Mutations in a nanobody against a Roseateles MerR regulator

The starting design was a 118-residue nanobody (VHH), modelled with its CDRs and part of its framework against a largely helical face of a MerR family transcriptional regulator from Roseateles.

Target sequence: MSEAGLLIGELARRTGASVKALRLYESLGLIPAPRRRGSYRVYEPAHEEAVRFIRQAQAVGFRLQELQRLFFDHGPRPELGALLNAVRLKRQTLARERERLAHQDRLLLDCEAMLLSGRLEPLCEEFEREA

Starting nanobody: EVQLQESGGGLVQAGGSLRLSCAASGSIDSYSAWGWYRQAPGKQREVVAVIDDDGETFYVDSVKGRFTISRDNAKNTVYLQMNSLKPEDTAVYYCNVINLREPWSQEWGKGTLVTVSS

Numbering is sequential along each chain, not by an antibody scheme. In CDR2, the acidic D52, D53, D54 and E56 formed salt bridges with a basic patch made of target K20, R23, R36 and R41, while F58 lay against target K20, R23 and L24. CDR3 covered target S27, L28 and F72, and the framework reached target R63, Q65, E66 and Q68. All structures and effects described here were computed, and none was confirmed by experiment. Each mutant was made from, and compared with, the best design so far, called the working design.

The first mutation, L100R, replaced a CDR3 leucine that rested on target S27. Predicted affinity was higher, and this mutant became the working design. The arginine only grazed target A33, but contacts shifted elsewhere: D52 gained a salt bridge to target R41, and Q44 switched its hydrogen bond from target E66 to R69. The benefit may therefore have been indirect.

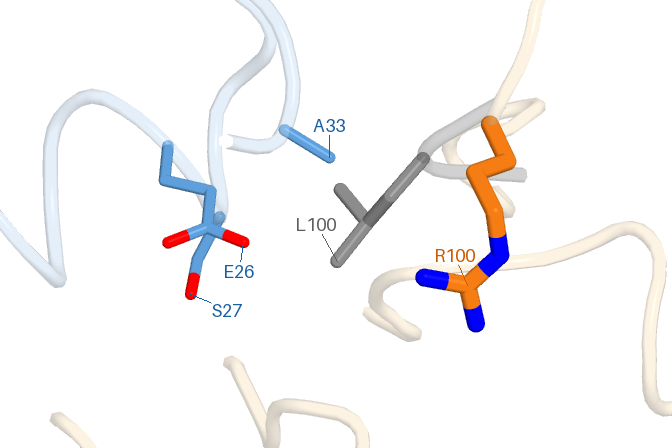
L100R near target E26, S27 and A33, with the old side chain in gray, the new one in orange and target residues in blue. These views use one predicted model apiece and draw its polar contacts as dashes; only those that persist from model to model count as bonds in the text.

D52L+Q106N changed a CDR2 aspartate paired with target R23 and R41, and a CDR3 glutamine lying on target F72. Predicted binding was far weaker. The nanobody could not be placed reliably, leaving no contacts to interpret.

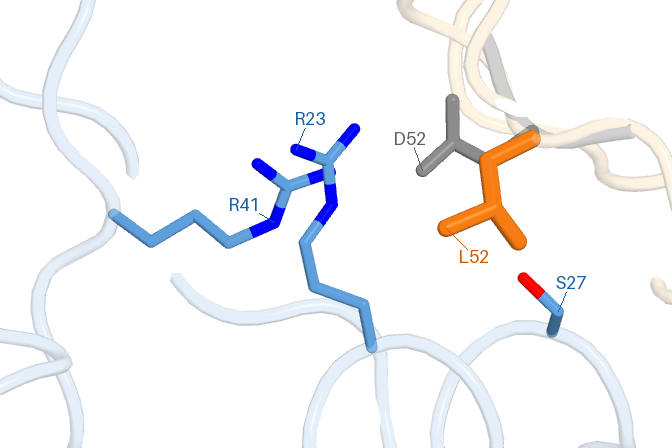
D52L overlaid on the earlier design's pose, with target R23, S27 and R41.

D52L alone removed the same salt-bridging carboxylate while keeping Q106. It was predicted to be strongly deleterious, again with no dependable binding mode. In this sequence background, the charge pairing probably helped to position CDR2.

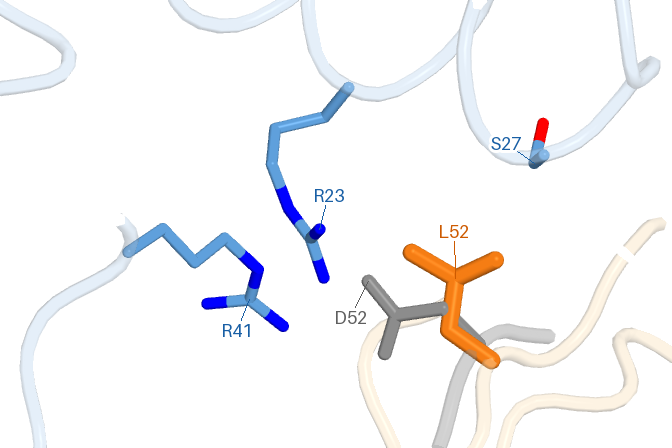
D52L with target R23, S27 and R41.

S30G+A33S+Q106N altered two CDR1 residues, S30 with no lasting contact and A33 against target S27, along with the glutamine on target F72. Predicted binding was stronger, and all three mutations were carried forward. S33 stayed against target S27 and added a hydrogen bond to its backbone, N106 still touched target F72, and R100 gained a main-chain hydrogen bond with target A33. Meanwhile, I98 lost target L28, and W104 lost target G29 and P32. The new hydrogen bonds could explain the gain, although no mutation was isolated.

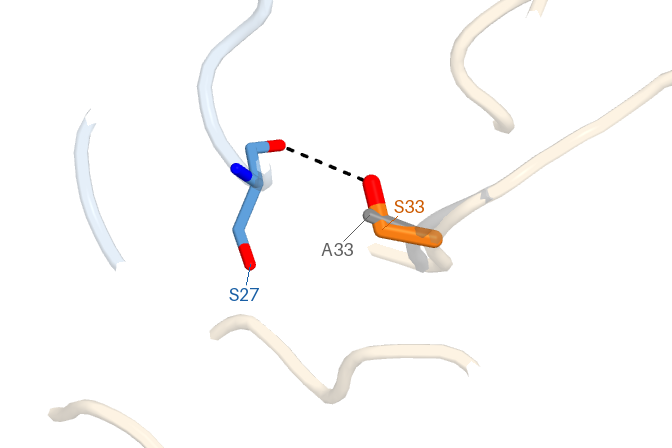
A33S beside target S27.

N96Q lengthened a CDR3 side chain that had no regular partner on the target. Predicted affinity was lower. The glutamine found no partner either, and nearby I98 came off target F72, suggesting that the extra length disturbed its neighbour's packing.

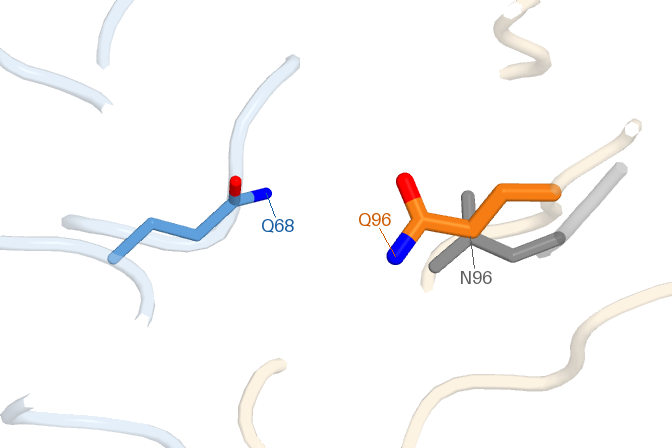
N96Q near target Q68.

D53E+P103M changed a CDR2 aspartate that by now only brushed target R36, and a CDR3 proline seated on target G29 and P32. The pair gave much lower predicted affinity. E53 formed a salt bridge with target R36 but also approached the negative target E26. M103 spread across target G29 to P32 and reached P76, while I98 lost target F72. Charge repulsion or the loss of proline's rigidity may have outweighed the added contact.

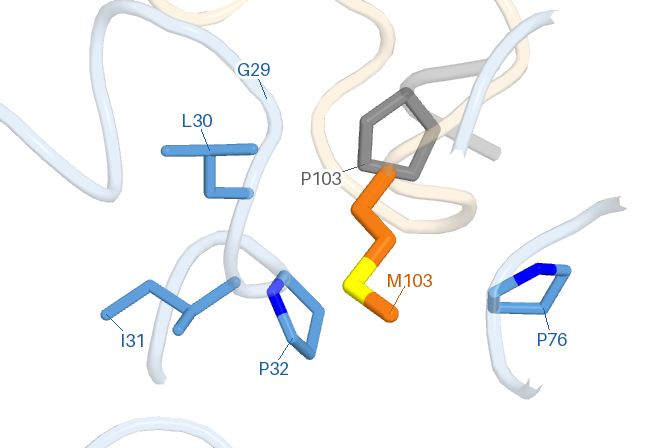
P103M with target G29, L30, I31, P32 and P76.

R100I replaced the arginine that lay on target A33 and shared a backbone hydrogen bond with it. Predicted binding was much weaker. Isoleucine kept the packing but not the bond, possibly because its branching restricted the loop. With leucine also inferior to arginine, this position seemed poorly suited to aliphatic side chains.

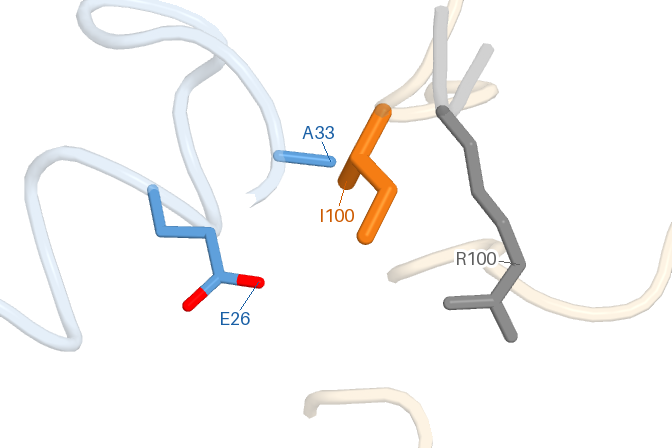
R100I near target E26 and A33.

S33D put a charge on the CDR1 residue that hydrogen-bonded to the backbone of target S27. The mutation was predicted to be highly deleterious, and no trustworthy arrangement of the complex emerged. A carboxylate cannot donate a hydrogen bond as serine can, and nearby target E26 may have repelled it.

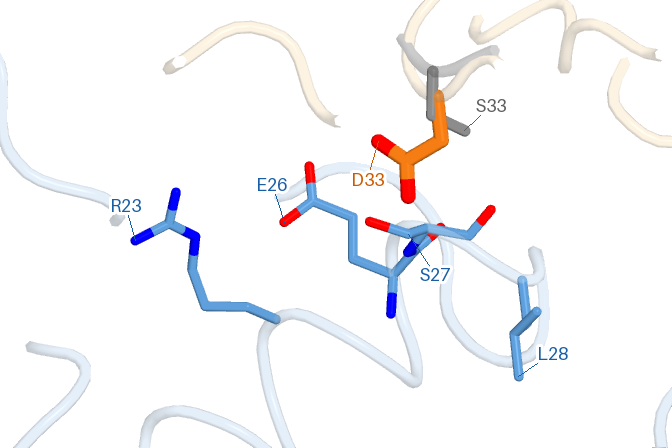
S33D overlaid on the earlier design's pose, with target R23, E26, S27 and L28.

S33T+N106W enlarged both the serine at target S27 and the asparagine on target F72. Predicted affinity was far lower, with the nanobody's placement uncertain. Crowding at either site was plausible, but the two effects could not be separated.

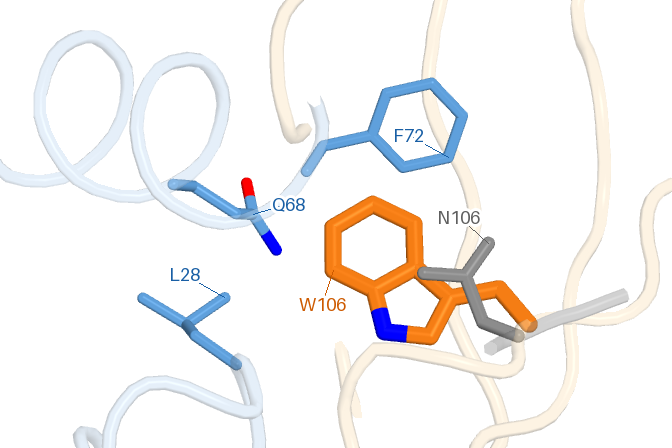
N106W with target L28, Q68 and F72.

D52L+T57A combined two CDR2 changes, at the aspartate bridging target R23 and R41 and at a threonine in marginal contact with target K20. This was predicted to be beneficial, and both mutations entered the working design. L52 nestled against target R23, E26 and S27, and I98 regained target L28, although D54 lost a salt bridge to target R36. Nonpolar packing apparently could stand in for charge pairing here. Because D52L had been so costly earlier, its acceptance presumably depended on T57A, on the intervening S30G+A33S+Q106N, or on both.

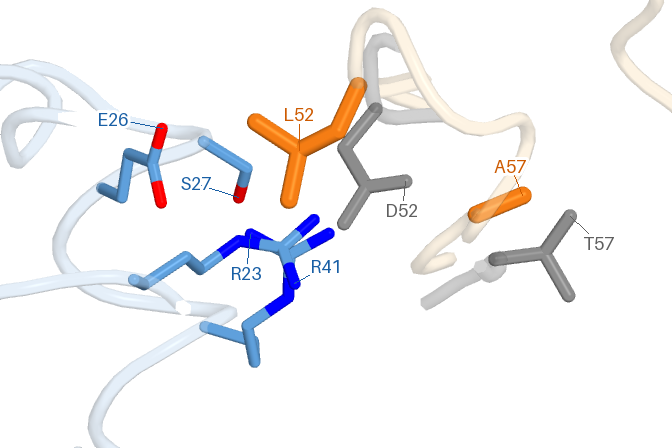
D52L+T57A with target R23, E26, S27 and R41.

D29S+N96Q changed a CDR1 residue and a CDR3 residue, neither in steady contact with the target. Predicted binding was weaker. S29 remained unengaged, while Q96 now reached target F72. These contacts did not explain the loss.

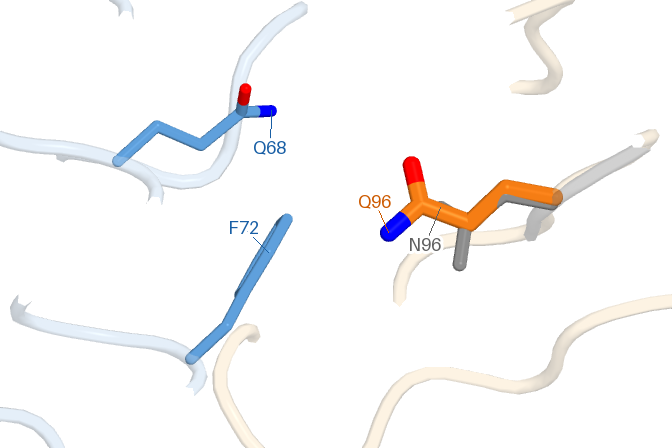
N96Q near target Q68 and F72.

I28L+N96Q+S105E altered one CDR1 and two CDR3 residues, all without persistent target contacts. The result was lower predicted affinity. L28 and E105 stayed clear of the target, and Q96 only skimmed target F72. The cost may have arisen elsewhere, since I98 left target F72 and framework V47 lost its backbone hydrogen bond to target Q65.

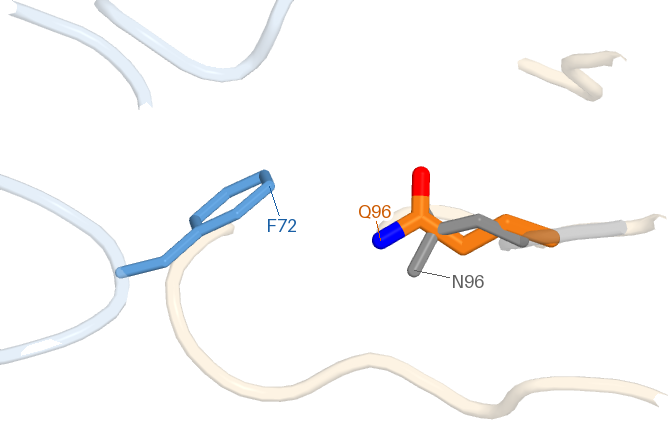
N96Q beside target F72.

N96Q was then made alone in the working design that carried L52 and A57, where the asparagine still lacked a target partner. It was predicted to be deleterious. Q96 lay against target F72, but I98 lost target L28, V47 lost its packing with target Q65, and the R45 backbone traded target R69 for Q65. The added contact seemed to come at the expense of established ones.

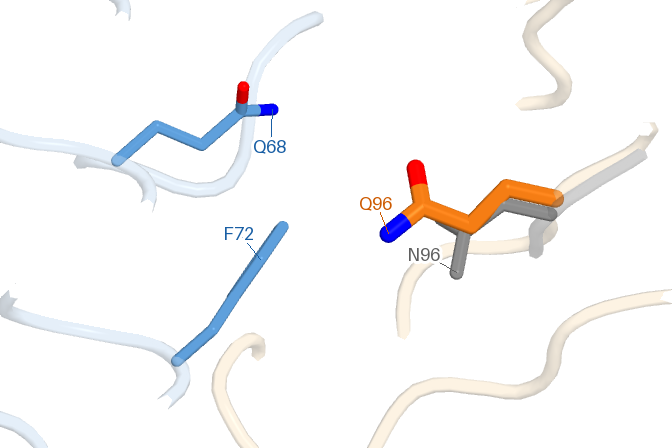
N96Q with target Q68 and F72.

I28L+N96Q paired the same mutation with a change to the non-contacting CDR1 isoleucine. Binding was predicted to be weaker. The nanobody's L28 made no lasting contact, and Q96 touched target F72 while I98 lost it. R45 also lost its hydrogen bond to target R69. This again suggested that glutamine unsettled the surrounding interface.

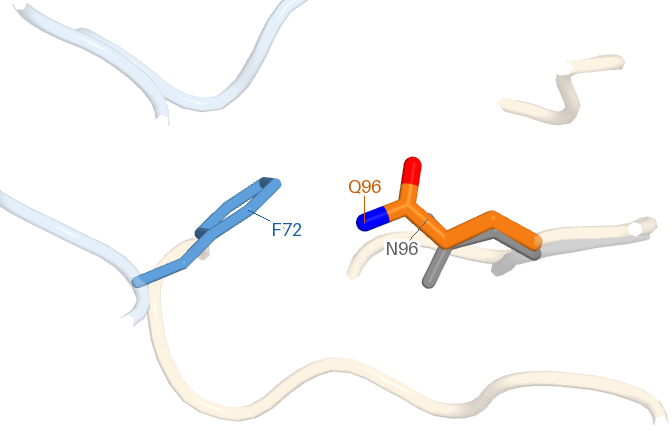
N96Q and target F72.

D54S+I98V+P103T changed the CDR2 aspartate paired with target R23 and R41, the CDR3 isoleucine on target L28, G29 and F72, and the proline on target G29 and P32. Predicted affinity dropped sharply, and the complex had no well-defined arrangement. Lost charge, reduced hydrophobic bulk and a looser loop could each have contributed.

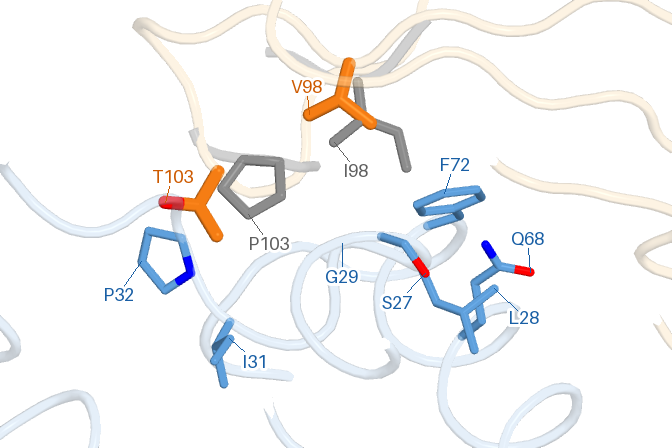
I98V+P103T overlaid on the earlier design's pose, with target residues including L28, G29, P32 and F72.

S32T+L52F+F58H altered a CDR1 serine lightly touching target E26 and A33, the leucine on target R23, E26 and S27, and the CDR2 phenylalanine across target K20, R23, L24 and S27. The combination was predicted to be severely deleterious and gave no reliable placement. Phenylalanine may have been too large at position 52, or histidine too polar at 58.

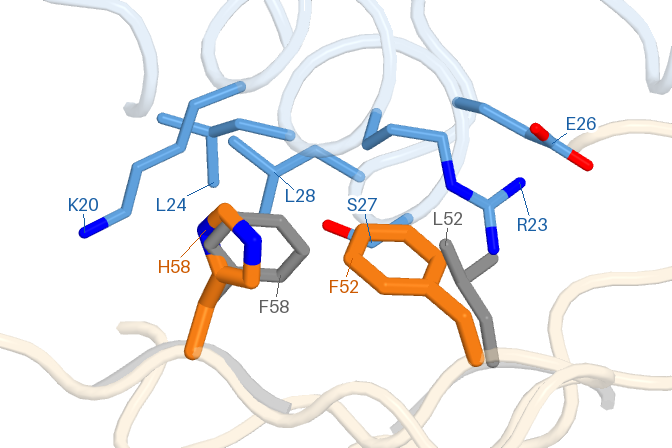
L52F+F58H overlaid on the earlier design's pose, with target K20, R23, L24, E26, S27 and L28.

I28L+S105E changed two residues without stable target contacts, in CDR1 and CDR3, while keeping N96. It was predicted to be about neutral, and the working design was left unchanged. Neither new side chain engaged the target, and the result pointed to N96Q as the liability in the earlier mutants that carried these mutations.

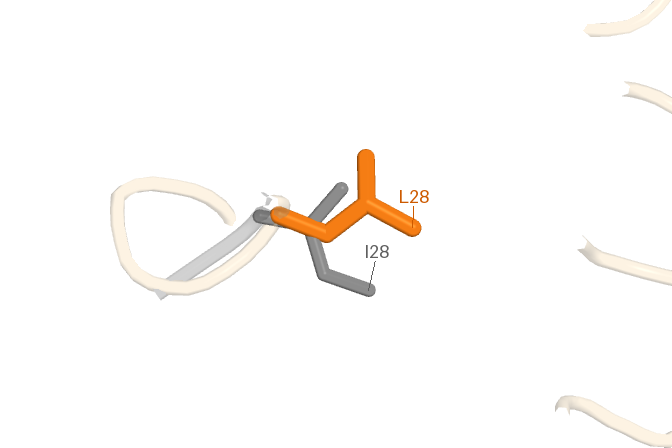
I28L, with no target residue close enough to be drawn.

The best design overall carried S30G+A33S+D52L+T57A+L100R+Q106N. Its predicted affinity was far higher than that of the starting design, and its interface was modelled with moderate confidence.

Final nanobody: EVQLQESGGGLVQAGGSLRLSCAASGSIDGYSSWGWYRQAPGKQREVVAVILDDGEAFYVDSVKGRFTISRDNAKNTVYLQMNSLKPEDTAVYYCNVINRREPWSNEWGKGTLVTVSS

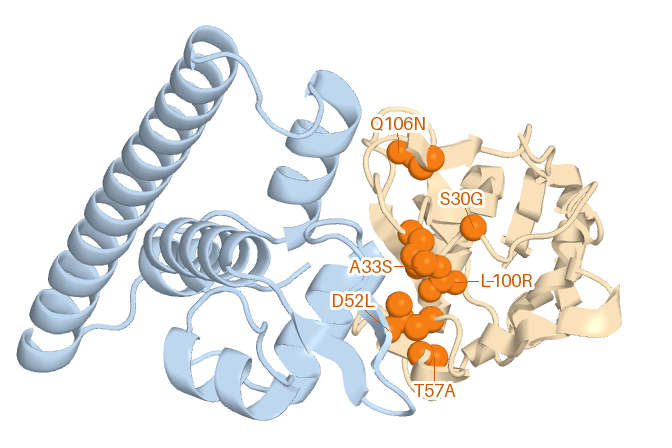
The whole final complex, with the target in pale blue, the nanobody in pale orange and side chains that differ from the start as orange spheres.

For this target, the predictions favored a nonpolar cover over the helix running from target K20 to L28, supplied by nanobody V50, L52 and F58. Acidic residues flanked it, with D54 and E56 meeting target R23, and D54 also reaching target R41. Leucine at 52 was favored only alongside other mutations. The preferred design also had a small hydrogen-bonding serine at 33 facing target S27, and arginine at 100 beside target A33. Nanobody I98, N106 and W108 gathered around target F72, P103 and W104 rested on the target's loops, and framework Y37, Q44, R45 and V47 hydrogen-bonded to target Q65, Q68 and R69.

The predictions argued most directly against aspartate at nanobody position 33, glutamine at 96 and leucine or isoleucine at 100. Combinations that enlarged S33, L52, D53 or N106, or replaced D54, F58, I98 or P103, were also strongly disfavored, though their individual contributions remained unresolved.